# Fitting a minibinder to HrpB4

On HrpB4, a bacterial type III secretion protein from Paraburkholderia, a helix and the loop after it present leucines and valine alongside arginines. The chemical problem for this 63-residue minibinder is to cover nonpolar surface while accommodating the charges beside it. Every structure and binding verdict here is computed, with nothing measured.

Target: MPRFATLPRPACAKVLRVTAAFARARSLRKVVSAAAHEKFARSIAPRVLCAVQRDRRGEHDDTDFGAALNVFDRADMTAAGLCLALHTIGDPNLRVLVQLRLPRTLARRAAHFTVGDMSARAARDLLDTAYTLAGGEPC

Starting binder: MDDNEDYYTAEEVEEILEEKAKKGKLKFPPGESGEAALRRLIREALRLMGLVTAEEEERRRRR

The predicted pose of the binder on its target:
Amino acid sequence: MPRFATLPRPACAKVLRVTAAFARARSLRKVVSAAAHEKFARSIAPRVLCAVQRDRRGEHDDTDFGAALNVFDRADMTAAGLCLALHTIGDPNLRVLVQLRLPRTLARRAAHFTVGDMSARAARDLLDTAYTLAGGEPC
Amino acid sequence: MDDNEDYYTAEEVEEILEEKAKKGKLKFPPGESGEAALRRLIREALRLMGLVTAEEEERRRRR
């Protein structure tokens, strides 16, 4: 069982949002609108957004999930994070257990996203980083 | 934002896992009773719904 899936539900969702944010770090560094920056800062906390924007490990560009950044809201961030997390899990039983811990509509929303050419290893590295940075922190 | 009222109930979790097992969408080890394996998976799912925090699990392990 992935470590993030054992966190309280709000913390679990936050780790997924941070994972998605790391996958789009290059695009997030280019956000110049104060309103857009505040939107993302509300979704993953300002300290975490700053850490994401400084992260350079993702040498491949944005995983755009098939969605434009300007319509990528808080629920989309959680669902895209779920898409990445599921990409790291091959066991169909564990994939189901993770989804059942999350809102019932999240799996439906996640089905609209893609991870592109990101390897399962790369997705796991993002998820582990997100867990370390945001796991156990409220909001 | 995250709709808390949109989470699965314990009854829904059991129904979903039973349905997926019936449709062959879950993987169980050879030589184990499918009913026993399904019951174990349901127990794990319900345990995870208990909202156990990392801090609570860490505290329990240290005892």

Mutations always refer to the binder, and each step is compared with the running best, initially the starting design.

## M1E/Y8D/L48E

The M1E/Y8D/L48E variant is predicted to bind far worse and is dropped. Binder Y8 originally lies against target L100 and R104, and binder L48 against target M1 and R101, while the binder's own M1 makes no lasting contact. The variant has no reliable placement. Replacing two packing side chains with carboxylates is a plausible cause, even with arginines nearby.

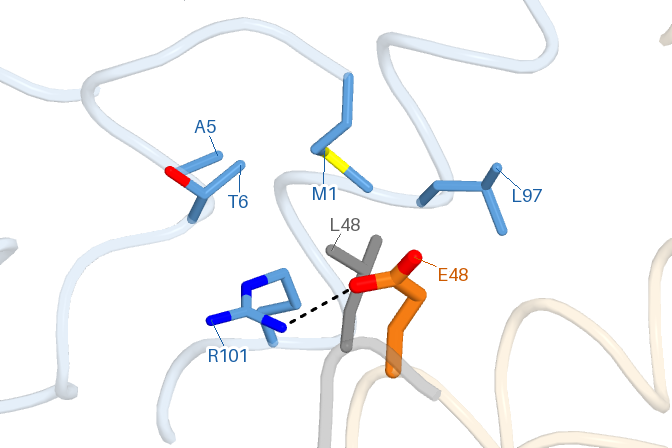
L48E near target M1, L97 and R101, with the old side chain gray, the new one orange and target residues blue. Dashes in these pictures mark polar contacts in a single prediction; a bond that most other predictions lack is treated as absent in the text.

## Y8L/M49R

As a variant of the running best, Y8L/M49R is expected to be about equally effective and is not kept. Leucine preserves the tyrosine's contacts with target L100 and R104, suggesting that a ring is optional. Binder M49 only grazes target R9, and arginine there finds no steady partner.

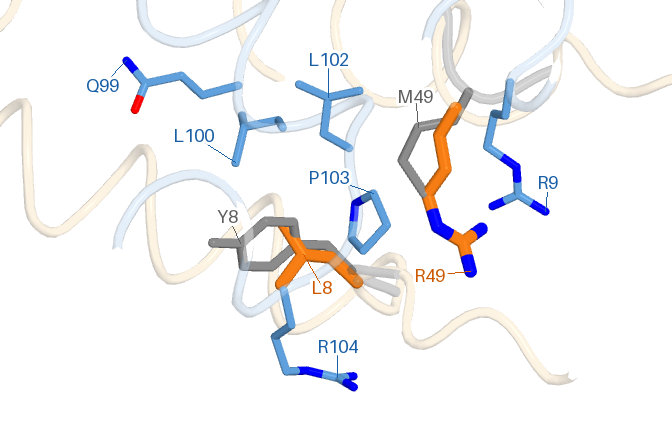
Y8L/M49R with target R9, L100 and R104.

## I16W/L41T/L48D

Owing to I16W/L41T/L48D, the modelled complex weakens sharply, and the variant is discarded. Three packing residues change together: binder I16 on target L100, L41 on target N93 and L97, and L48 on target M1 and R101. No dependable pose remains, so added bulk, lost nonpolar surface and new charge cannot be separated as causes.

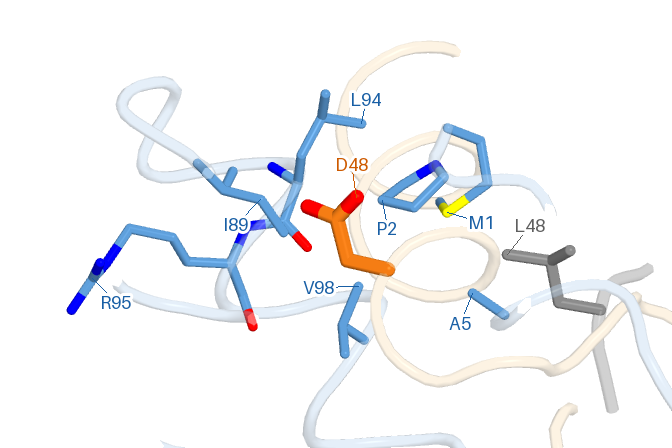
L48D laid onto the earlier design's pose, with target M1, L94 and V98.

## K27R/M49N

Entry for K27R/M49N. Predicted verdict: improved binder, and the new running best. Arginine keeps the lysine's packing on target P92 and its backbone hydrogen bond to target N93. Binder N49 packs against and hydrogen-bonds to target R101, where methionine only brushed target R9. Binder Y8 also gains a bond to the backbone of target R104, and binder L17 reaches target V96. The amide may suit this polar edge, though neither mutation is tested alone.

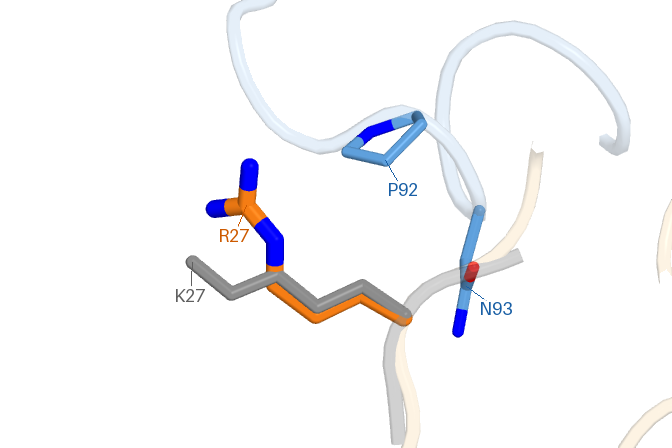
K27R beside target P92 and N93.

## E12R/L17K

With E12R/L17K, the predicted association deteriorates greatly, and the pair is dropped. Binder E12 forms a salt bridge with target R104, and binder L17 covers target V96 and L100. The variant cannot be placed with confidence. Charge repulsion at the first site and a charge against hydrocarbon at the second could each contribute.

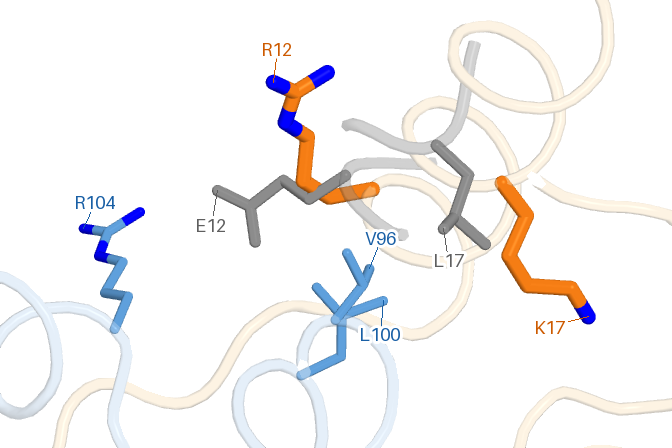
L17K/E12R with target V96, L100 and R104.

## Y8F/V13I/E44R

The Y8F/V13I/E44R variant is expected to gain affinity and becomes the running best. Phenylalanine stays on target L100 and R104, though it loses the tyrosine's hydrogen bond. Binder I13 rests on target L100 and binder R44 on target L97, both marginal contacts before, and binder L48 also reaches L97. Fuller coverage of these leucines is a reasonable explanation for the joint gain.

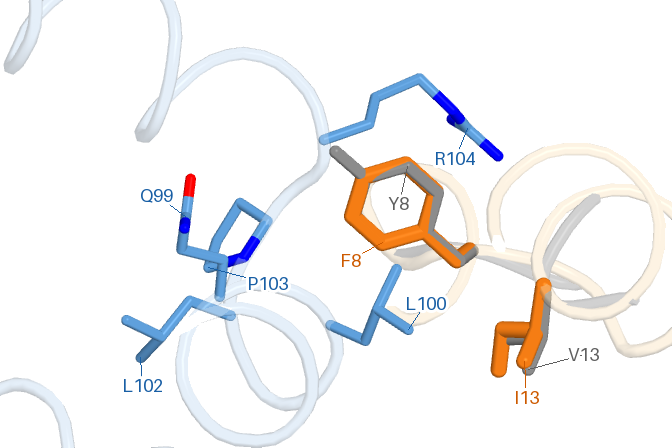
Y8F/V13I with target L100, P103 and R104.

## K20D/R44L/N49Q

The K20D/R44L/N49Q variant binds worse in the prediction and is set aside. Lysine's long chain lies on target V96, which the short aspartate hardly reaches. Leucine at 44 still packs on target L97, but binder L48 loses that contact. Glutamine at 49 gives up what is by now a faint contact with target R101. Thinner nonpolar coverage may outweigh a new salt bridge from binder D6 to target R104.

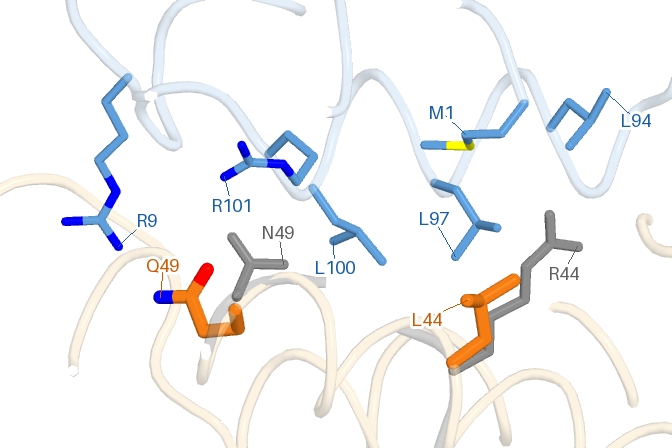
N49Q/R44L with target R9, L97, L100 and R101.

## D6R/K20N

D6R/K20N is predicted to be about as effective a binder as the running best, which stays. Binder R6 retains the backbone-to-backbone hydrogen bond with target R104 and packs against it despite their like charges, while binder E5 and Y7 lose their backbone bonds to it. Binder N20 only skims target V96, so full contact there appears dispensable.

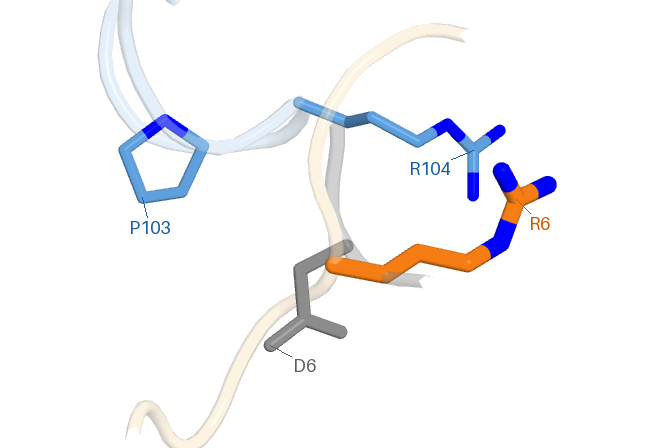
D6R beside target P103 and R104.

## D6R/E14A

After D6R/E14A, the computed complex stays about as stable, and the variant is not adopted. Binder R6 again holds the backbone bond with like charges close together. Position 14 has no steady target contact as either glutamate or alanine. A main-chain interaction at position 6 would explain its tolerance of charge reversal.

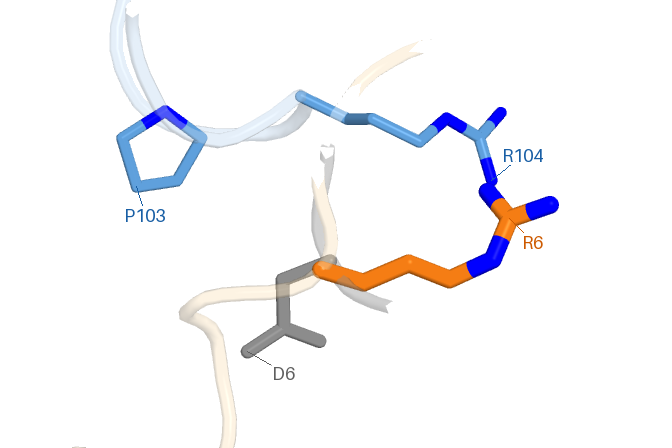
D6R with target P103 and R104.

## E5S/A45L

Entry for E5S/A45L. Predicted verdict: severely impaired binder, not retained. Serine keeps the backbone bond to target R104. Binder A45 lightly touches target L97 and L100, whereas leucine packs on both and on target R101. However, binder Y7, I13 and L17 lose contact with target R101, L100 and V96, respectively. The larger side chain may wedge the surfaces apart.

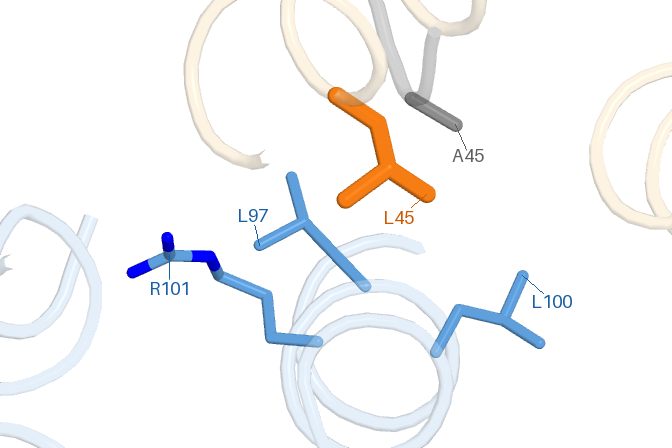
A45L against target L97, L100 and R101.

## D6N/F8W/I16N

With D6N/F8W/I16N, the modelled association seems to hold, and the running best is unchanged. Binder N6 maintains the backbone bond to target R104. Tryptophan covers target L100 and R104 as phenylalanine does, adding a hydrogen bond to the backbone of target L102. Binder N16 still contacts target L100, so a neutral polar residue is tolerated there in this combination.

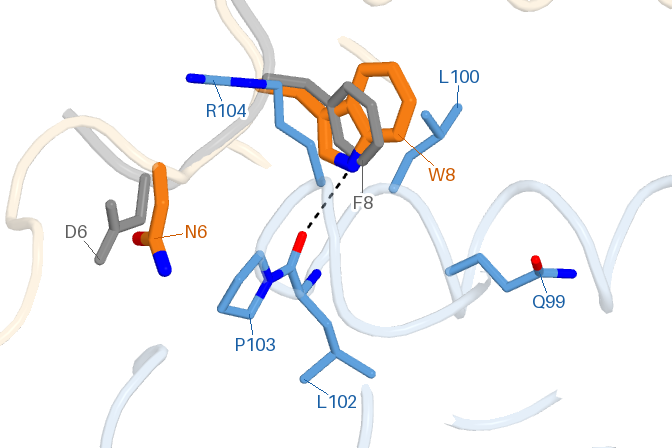
F8W/D6N with target L100, L102 and R104.

## D6R/K20N/K22R

The D6R/K20N/K22R variant is expected to roughly keep the affinity of the running best and is not carried forward. As before, binder R6 preserves its backbone bond to target R104, and binder N20 loosens the contact with target V96. Neither lysine nor arginine at 22 engages the target steadily.

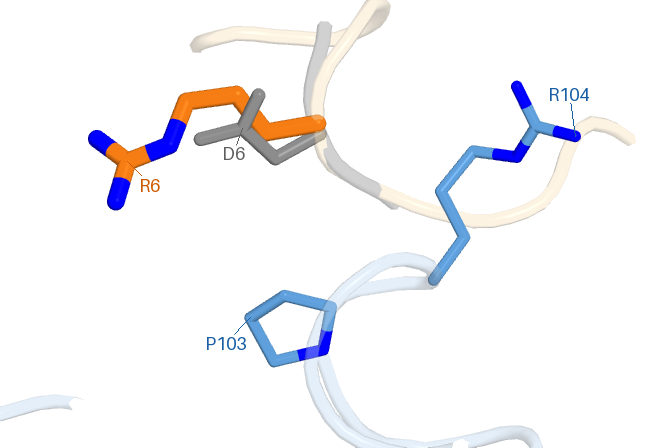
D6R next to target P103 and R104.

## E5Q/L48I

The E5Q/L48I variant is predicted to bind about as well and is left aside. Glutamine retains the backbone bond to target R104. Isoleucine stays on target L97 and trades target M1 for packing and a backbone hydrogen bond with target R101. Set beside the two variants with acids at 48, this suggests that nonpolar character matters more than exact shape.

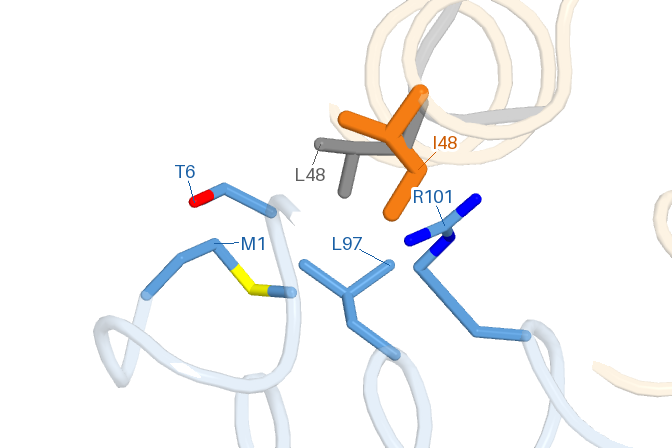
L48I among target M1, L97 and R101.

## E5N/A45E

E5N/A45E is a much weaker binder than the running best in the model and is dropped. Binder N5 loses the backbone bond to target R104. Binder E45 presses a charged side chain against target L97, while binder L17, R27 and L41 lose packing on target V96, P92 and N93, respectively. Both replacements of A45 disturb other contacts, hinting at limited room, although both come with a change at position 5.

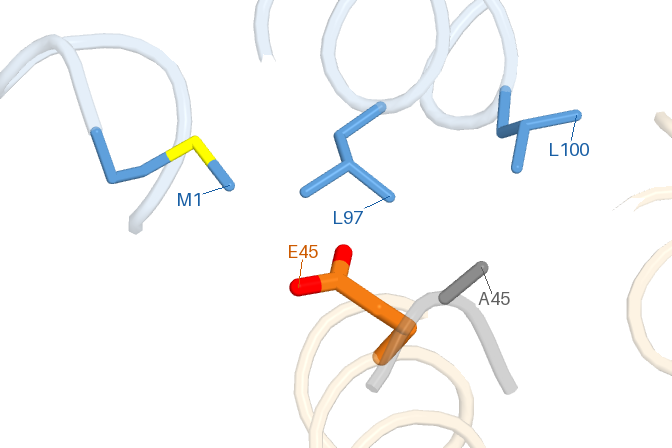
A45E with target M1, L97 and L100.

## M1S/D2R

Owing to M1S/D2R, the predicted complex strengthens, and this becomes the running best. Neither position makes a steady target contact before or after: the starting design's salt bridge from binder D2 to target R17 is already gone. The contacts do not explain the gain.

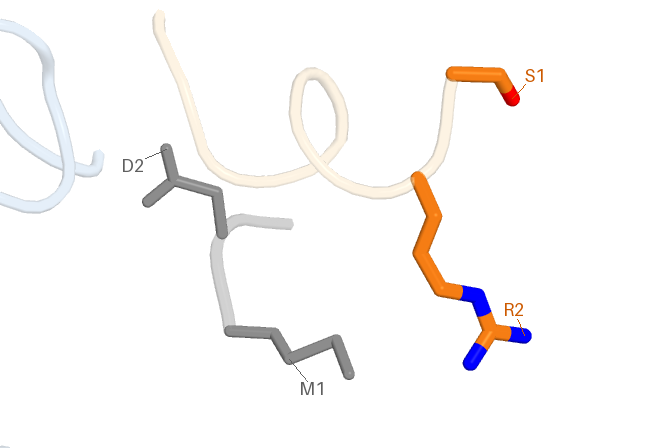
D2R/M1S, with the old binder laid onto the new pose and no target residue close enough to draw.

## V52P/A54L

Entry for V52P/A54L. Predicted verdict: roughly equivalent binder, not kept. Loop position 52 and helical position 54 lack steady target contacts with either set of side chains. Binder N49 gains a hydrogen bond to target R101 without a clear benefit.

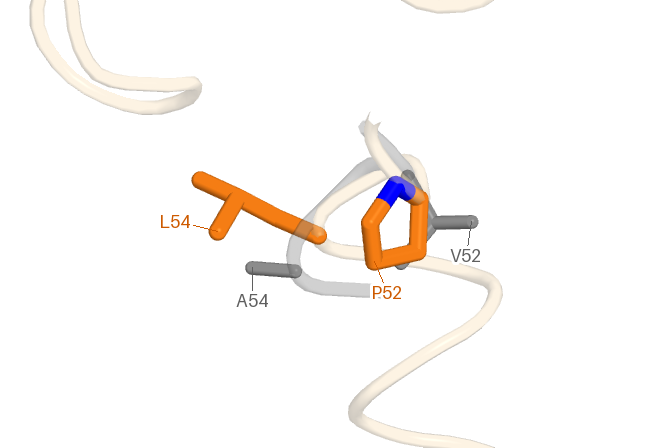
V52P/A54L, with no target residue near enough to show.

## The final design

The overall best carries M1S/D2R/Y8F/V13I/K27R/E44R/M49N. It is predicted to bind far better than the start, with a confidently modelled interface.

Final binder: SRDNEDYFTAEEIEEILEEKAKKGKLRFPPGESGEAALRRLIRRALRLNGLVTAEEEERRRRR

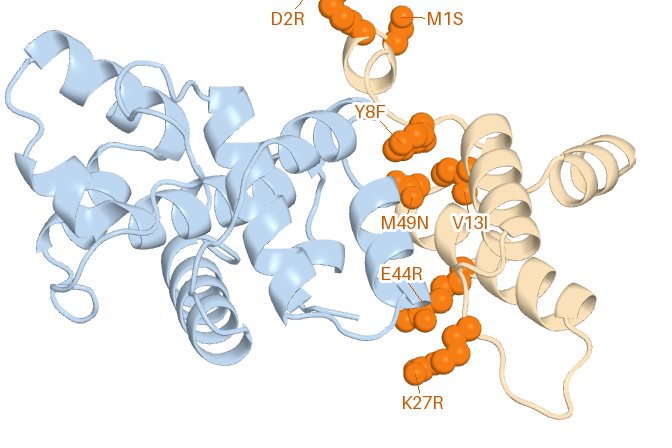
The final complex, with the target pale blue, the binder pale orange and side chains that differ from the start as orange spheres.

## What the target wants

The predictions favor nonpolar coverage of target V96, L97 and L100. Binder F8, I13, I16 and L17 gather around target L100, while binder L41, R44 and L48 cover target L97. Position 8 accepts aromatics or leucine, and 48 accepts leucine or isoleucine. Positions 16 and 20 tolerate asparagine.

Around this patch, the models favor polar anchors. Binder residues 5 to 7 hold target R104 through their backbones, leaving side-chain freedom at 6, and binder E12 supplies a salt bridge to it. Binder Y7 lies against target R9, R101, L102 and P103, with binder N49 also on R101. At the other end, binder R27 packs on target P92, bonds to target N93 and, in the final model, pairs with target D91.

The predictions argue against acids at 8 or 48, positive charges at 12 and 17 together, and side chains larger than alanine at 45. Each of these warnings is an inference from mutations made in combination.